Client: The target is a DUF2513 domain-containing protein from Hyphomicrobiales.

Target sequence: MKRDMDLIRLLLLEIEEKHDGTGRAVNVQVDGRPRDEVTEHLFMLAEAGLIEGRDASHLQGRNFLVLRMTWNGHEFLDGIRDPKIWAETKEGAKKVGAFSLDVFSAIAKGIVKKKIADLSGVEIDL

Starting minibinder: SERERAALERIAQIIELAREALAKGKITQDEFNTFMTLMRLLARPPAAHPGSIEKLYEFFQEKLA

Structure prediction before any mutation:
């Protein structure tokens, strides 16, 4: 199953929206995406350290029980939350030929720095 | 720390100036959204860049003058 970076962003947004601080599992759904695709991306997010949860797989299939987003998950999401910054970040990743989470985060921060400098003349080191 | 708290308070002040600038049409929605992305990134501990934060504060004050 290919990693879909749009789905990764949508999952983080969904988890942030539905997390209520009670310690209960977050019910994660993405319209138009198969359950298996969502489940495997949740495992990828956990392996990358962006979410915490538990492997709740059974003999009938894989399942991941989402508990919360981590600090690193929030930092990654905040850089790419805005849809226009996200679109430009994806184009930047294509140009450099690199698609790691660290590369996406660095590109998004660079885009924000440039846009703020263009608006205000203020250079910020992120 | 006291420095981190002061930076977070100034960031909150700048956000309110930016909201006013948007409401008065001094900046676009896209500019505001980019700015909010920056503010979220700056608000994380450790808070950083007090000189740059002050320049942003002055920028928005001038926009609203």
């Amino acid at each position: 199953m290919k990693r879909d970076m749009d789905l990764i962003r949508l999952l983080l947004l969904e988890i942030e929206e539905k997390h209520d601080g009670t310690g209960r599992a977050v019910n994660v759904q993405v319209d138009g995406r198969p359950r298996d695709e969502v489940t495997e991306h949740l495992f990828m997010l956990a392996e990358a350290g962006l979410i915490e949860g538990r492997d709740a797989s059974h003999l009938q299939g894989r399942n991941f029980l989402v508990l919360r987003m981590t600090w690193n998950g929030h930092e990654f999401l905040d850089g790419i939350r805005d849809p226009k910054i996200w679109a430009e970040t994806k184009e930047g990743a294509k140009k450099v030929g690199a698609f790691s989470l660290d590369v996406f985060s660095a590109i998004a921060k660079g885009i924000v720095k440039k846009k703020i400098a263009d608006l205000s003349g203020v250079e910020i080191d992120l | 720390s006291e420095r981190e708290r002061a930076a977070l308070e100034r960031i909150a002040q700048i956000i309110e100036l930016a909201r006013e600038a948007l409401a008065k049409g001094k900046i676009t929605q896209d500019e505001f959204n980019t700015f909010m992305t920056l503010m979220r990134l700056l608000a994380r501990p450790p808070a950083a860049h007090p000189g740059s934060i002050e320049k942003l504060y002055e920028f928005f004050q001038e926009k609203l003058a």

Consultant: All structures and binding effects here are computed predictions, with no experimental measurement behind them.

Client: The first step is A18->M, in the binder's helix 1, where alanine makes no lasting contact with the target. Does it improve the fit?

Consultant: Yes, predicted binding improves, and this becomes the current lead. Methionine makes no lasting contact either. Elsewhere, binder F35 gains target L119 and S120, and binder R40 gains target R81, while other contacts fade. The effect may be indirect, through how the helices settle.

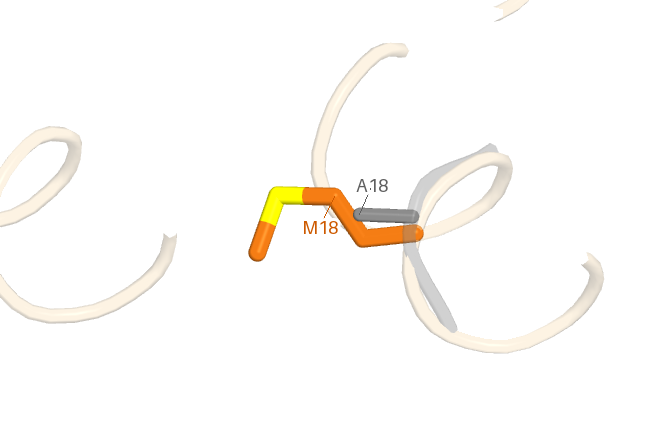
A18->M, with no target residue near enough to draw; close-ups show old side chains in gray, new ones in orange and target residues in blue. The close-ups each come from a single predicted structure, whose polar contacts are dashed; the text goes by what most predictions agree on, which may be fewer bonds.

Client: Binder R40, in helix 2, lies against target D78 and the like-charged R81. Is R40->K favourable or unfavourable?

Consultant: Unfavourable in the prediction, so arginine stays. Lysine keeps D78 but loses its close fit against R81 while remaining near that positive charge. Binder R44 also shifts its salt bridge from target D78 to E75. Either change could contribute.

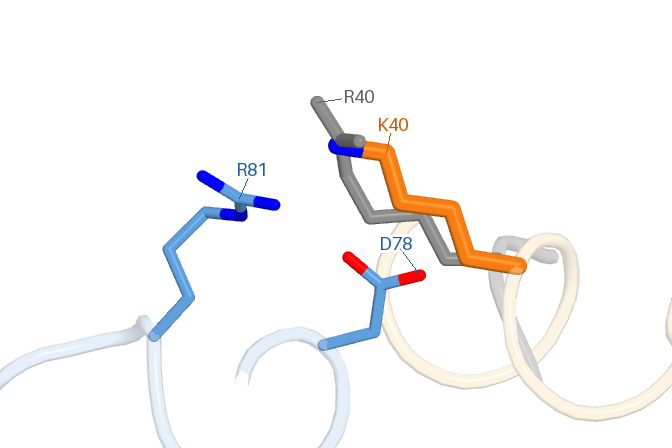
R40->K beside target D78 and R81.

Client: Binder D30, in helix 2, forms a salt bridge with target K84. Is binding better after D30->E, or not?

Consultant: Not better; predicted binding is about unchanged, and the lead keeps D30. Glutamate makes the same bridge, so either length of acid seems to serve.

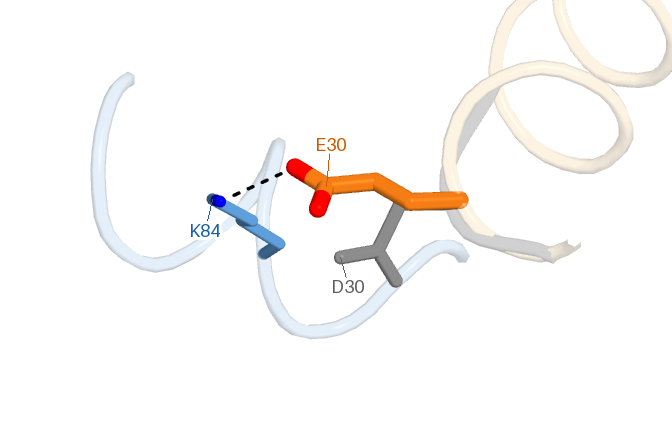
D30->E beside target K84.

Client: Binder S52, in helix 3, only grazes the target's loop from V122 to D125. Quick check on S52->E: gain, loss, or wash?

Consultant: A predicted gain, and E52 joins M18 in the current lead. Glutamate rests against target I124, although binder L56 loses that contact. The larger side chain may meet the loop better, but no salt bridge appears at this position to explain the gain.

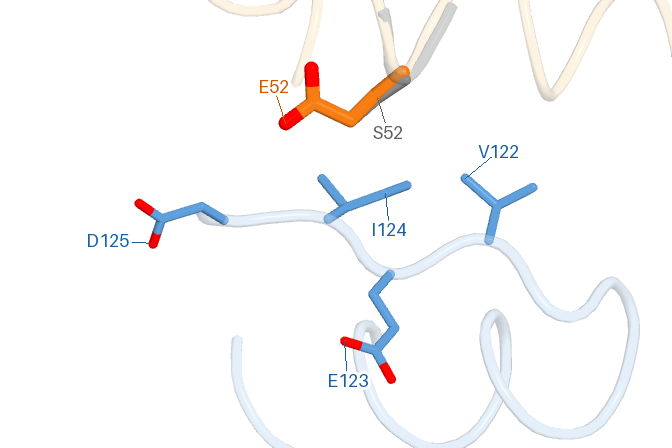
S52->E beside target V122, E123, I124 and D125.

Client: Binder P45, in the loop after helix 2, has no persistent target contact in the current lead. Does P45->R improve complementarity?

Consultant: Yes, modelled binding improves, and R45 is carried forward. Arginine only brushes target E75, which is too little to explain the result. Attraction to that acidic region might help, as might freeing the backbone from proline's ring.

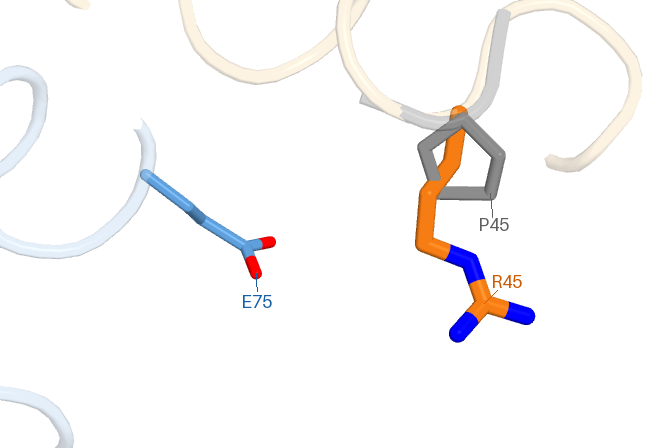
P45->R near target E75.

Client: Binder K55, in helix 3, leans on target V122. How does K55->H rate, favourable or unfavourable?

Consultant: Neither; it looks neutral in the prediction, and K55 stays. Histidine touches the same valine, which suggests that this contact doesn't depend on lysine's charge.

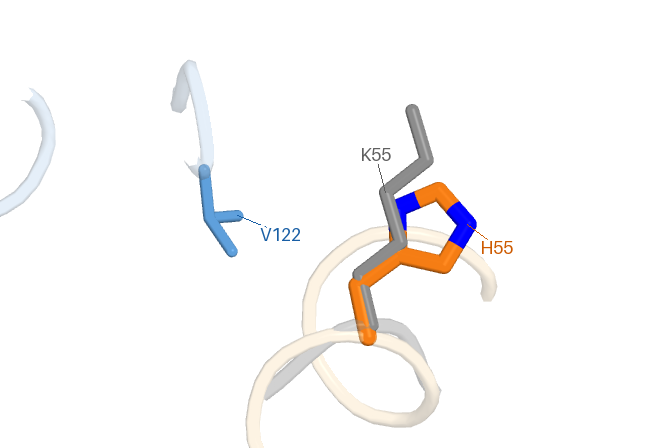
K55->H beside target V122.

Client: Binder E52 now touches target V122 and I124. Is binding better after E52->D?

Consultant: No, it's predicted to be about the same, so E52 remains. Aspartate keeps I124 but loses V122, and binder H49 slips off I124. Since both acids serve, glutamate's reach probably isn't what gives it the advantage over serine.

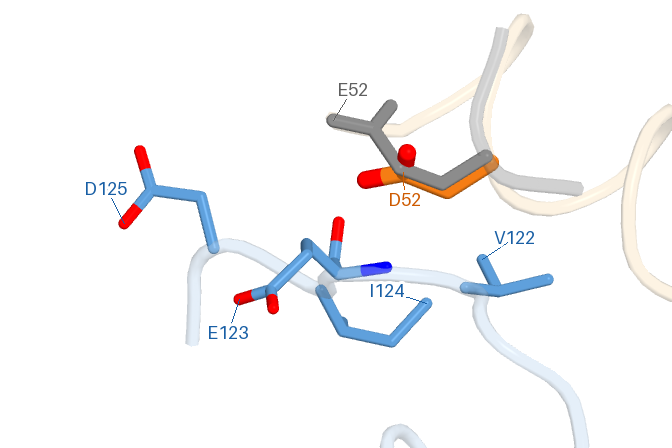
E52->D beside target V122, E123, I124 and D125.

Client: Binder F59, in helix 3, sits against target L119 and S120. Is F59->E a gain, a loss, or a wash?

Consultant: A large predicted loss, and the swap is dropped. Glutamate leaves L119 and only skims target S120 and V122, while binder F35 also loses S120. The likely cost is replacing a broad, nonpolar ring with a charge that prefers water and has no partner here.

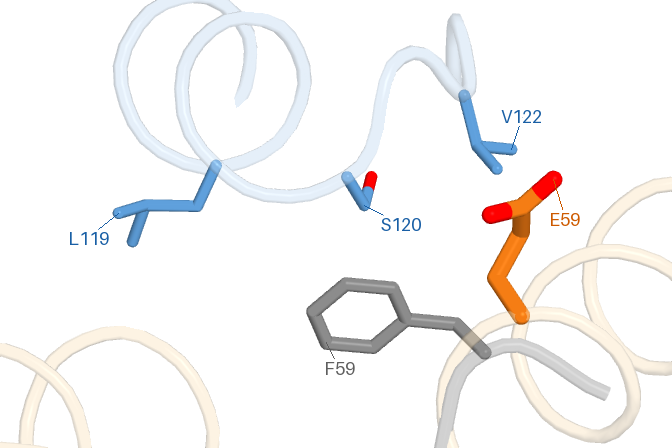
F59->E beside target L119, S120 and V122.

Client: Binder E31, in helix 2, also touches target L119. Does E31->R improve the interface?

Consultant: No, computed binding is essentially unchanged, and E31 stays. Arginine keeps the contact despite the reversed charge. Presumably the carbon stem of either side chain can meet the leucine while the charged tip stays in water.

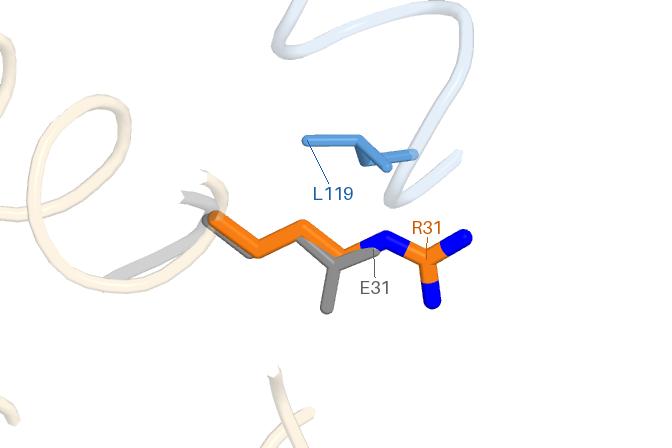
E31->R beside target L119.

Client: Binder L38, in helix 2, nestles among target V112, I116, I124 and L126. Would you call L38->H favourable or unfavourable?

Consultant: Unfavourable, by the prediction, so leucine stays. Histidine reaches the same residues, but they are all hydrophobic, and their side chains offer its ring nitrogens no hydrogen bonds. Keeping the neighbours evidently isn't enough when the chemistry suits them less well.

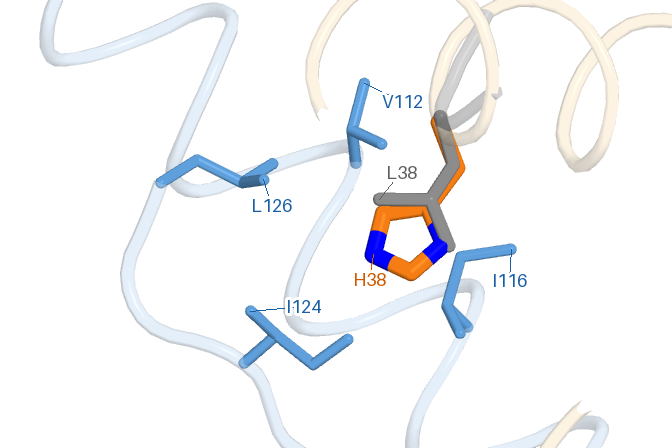
L38->H among target V112, I116, I124 and L126.

Client: Binder T37, in helix 2, contacts target I85. Is binding better after T37->I, or not?

Consultant: It's predicted to be far worse, and T37 stays. Isoleucine meets target D82 and V112 instead of I85. Binder D30, L38 and R40 also lose their packing against target K84, V112 and R81, respectively. Extra nonpolar bulk beside an aspartate may disturb how the whole helix seats.

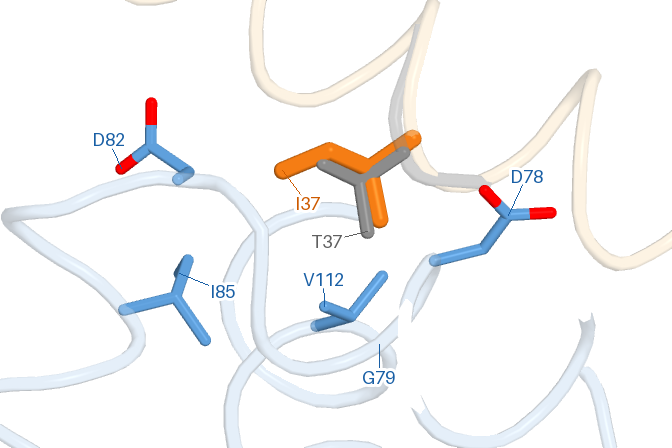
T37->I with target D78, G79, D82, I85 and V112.

Client: Binder F35, in helix 2, covers target I116, L119 and S120. Gain, loss, or wash for F35->L?

Consultant: A predicted wash, so the lead keeps F35. Leucine gives up S120 but holds I116 and L119, and binder T34 and T37 pick up target V112. A sizeable hydrophobic side chain seems sufficient, with or without a ring.

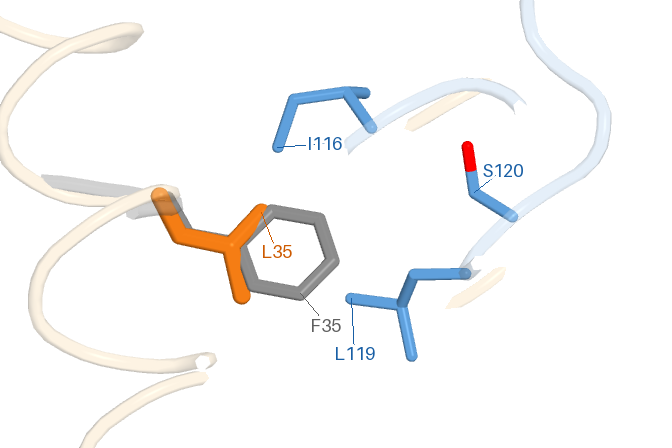
F35->L beside target I116, L119 and S120.

Client: Back to binder F59, against target L119 and S120. Does F59->Y improve complementarity?

Consultant: No, predicted binding stays about level, and F59 is retained. Tyrosine keeps S120 and forms a hydrogen bond to the backbone of L119, with no net benefit. Set beside glutamate, this suggests a polar group is tolerated when the ring remains.

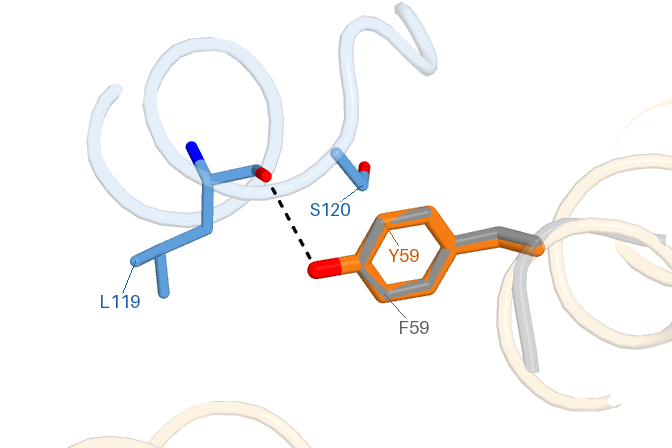
F59->Y beside target L119 and S120.

Client: Binder L56, in helix 3, rests on target V122. Is L56->I favourable or unfavourable?

Consultant: Neither; it's modelled as neutral, and L56 stays. Isoleucine adds target I124, but binder H49 loses both that residue and its hydrogen bond to the backbone of target D125. The changes may offset each other.

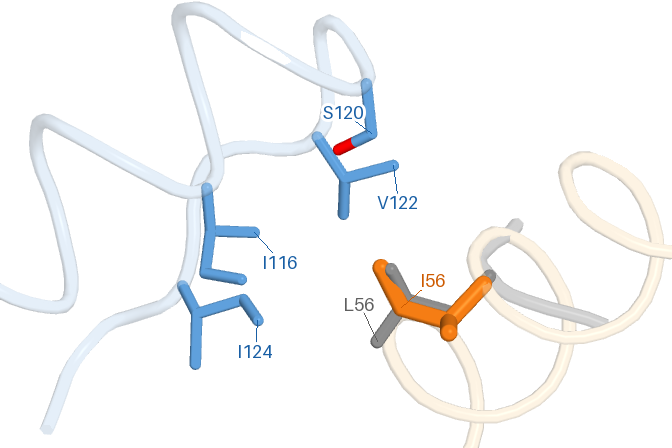
L56->I with target I116, S120, V122 and I124.

Client: Binder L41, in helix 2, fits against target D78, G79 and L126. Is binding better after L41->E?

Consultant: No, the prediction is much worse, and the swap is discarded. Glutamate keeps L126 and forms a salt bridge with target K109, but leaves D78 and G79. Binder R44 also loses target W71 and H74. The new bridge apparently can't repay the lost packing, and an acid near D78 may be repelled.

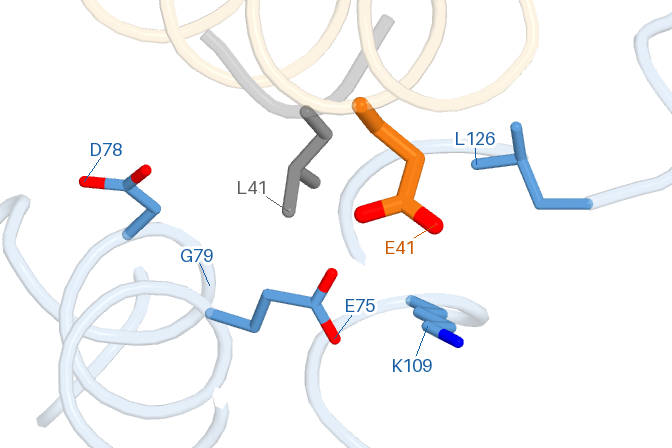
L41->E with target E75, D78, G79, K109 and L126.

Client: And L41->N, replacing that same leucine with an uncharged side chain: gain, loss, or wash?

Consultant: Another large predicted loss, so L41 stays. Asparagine makes only glancing contact with target K109 and L126. Binder L38 loses target V112, and binder H49 loses its hydrogen bond. Charge alone therefore can't explain both results; the site probably needs leucine's nonpolar bulk.

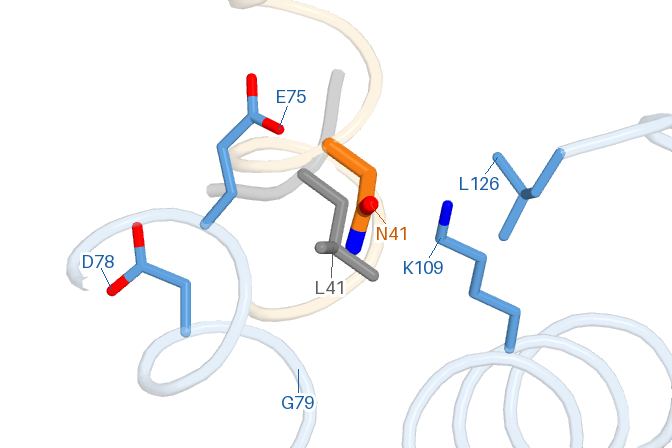
L41->N with target E75, D78, G79, K109 and L126.

Client: Binder H49, in the loop before helix 3, touches target I124 and hydrogen-bonds to the backbone of target D125. Does H49->N improve the fit?

Consultant: No, expected binding is about unchanged, and H49 stays. Asparagine preserves the hydrogen bond without the I124 contact, so that packing seems dispensable.

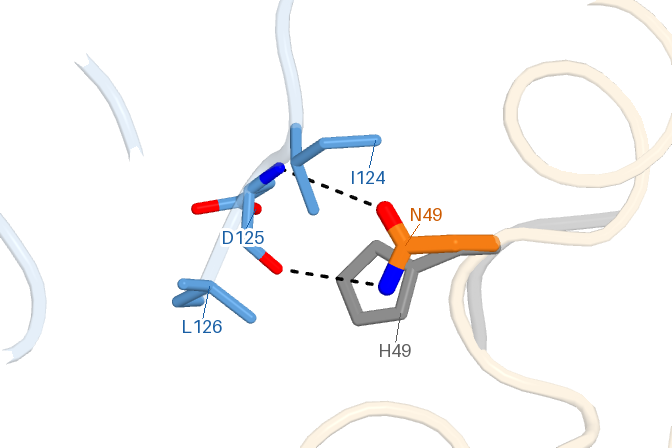
H49->N beside target I124, D125 and L126.

Client: Returning to binder L56, on target V122, is L56->F favourable or unfavourable?

Consultant: Neither; the prediction is neutral again, and leucine remains. The ring keeps V122 and reaches target I116, but binder F35 loses target S120 and binder L41 loses target L126. The position seems to accept several hydrophobic shapes without rewarding size.

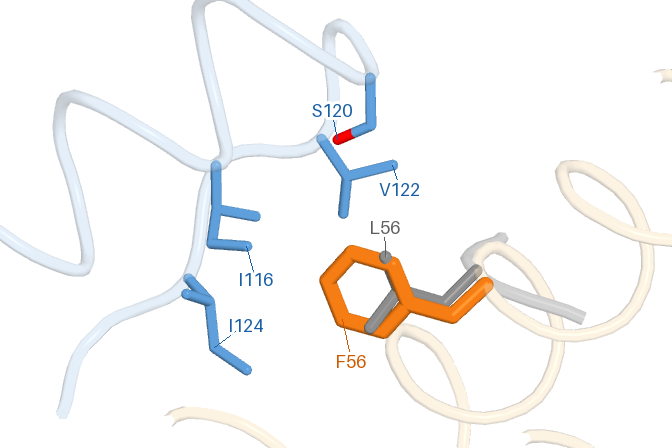
L56->F with target I116, S120, V122 and I124.

Client: Binder R40 still lies against target D78 and R81. Is binding better after R40->D, or not?

Consultant: Not better; it's predicted to be about the same, and R40 stays. Aspartate forms a salt bridge with R81 but sits close to the like-charged D78, plausibly trading one attraction and repulsion for another. Positive charge isn't required, then, and lysine's poorer result may reflect its particular fit.

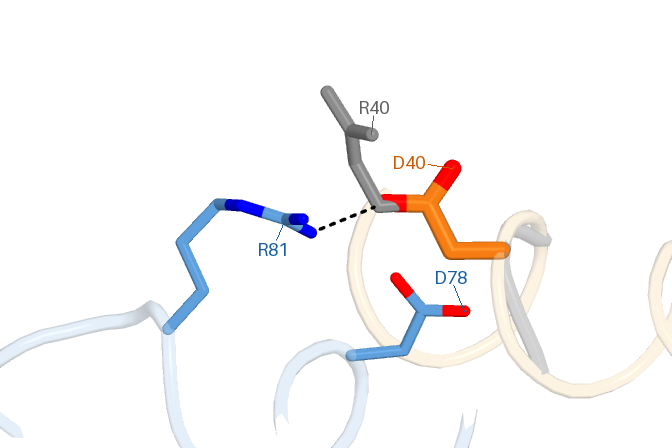
R40->D beside target D78 and R81.

Client: Which design comes out best overall?

Consultant: The one carrying A18->M, S52->E and P45->R. It is predicted to bind far better than the start, with a confidently modelled interface.

Final sequence: SERERAALERIAQIIELMREALAKGKITQDEFNTFMTLMRLLARRPAAHPGEIEKLYEFFQEKLA

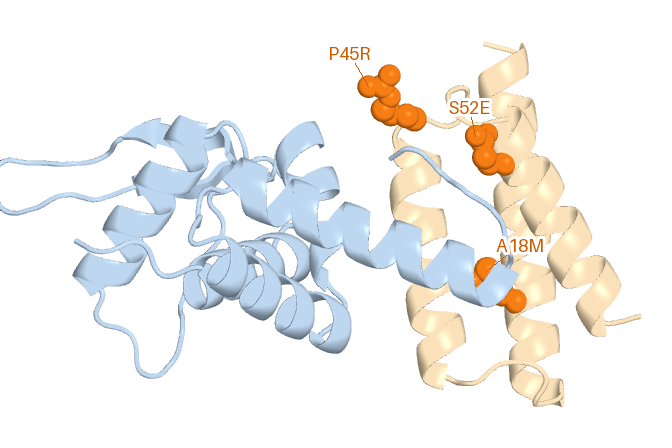
The final complex, with the target in pale blue, the binder in pale orange and side chains that differ from the start as orange spheres.

Client: What does this target want from a binder?

Consultant: The predictions favour a hydrophobic centre on the binder's helix 2, with L38 among target V112, I116, I124 and L126, and L41 against target D78, G79 and L126. Beside it, target L119 and S120 suit an aromatic ring at binder position 59, either phenylalanine or tyrosine. Binder positions 35 and 56 accept the other hydrophobic side chains tried, while position 37 does much better with threonine than with isoleucine.

Around that centre, the modelled interface has an acid at binder position 30 for target K84, and a hydrogen-bonding side chain at 49 for the backbone of target D125. Binder R44 spans target W71, H74 and E75 and forms a salt bridge with D78, though no swap tests its importance. The predicted gains come from the margins and beyond: an acid at binder position 52, arginine at 45 and methionine at 18. Binder positions 31 and 55 look tolerant, and 40 takes arginine or aspartate.

The predictions argue against histidine at binder position 38, polar or acidic replacements at 41, glutamate at 59, isoleucine at 37 and lysine at 40. Above all, they favour keeping the nonpolar packing, even where giving it up would buy a salt bridge.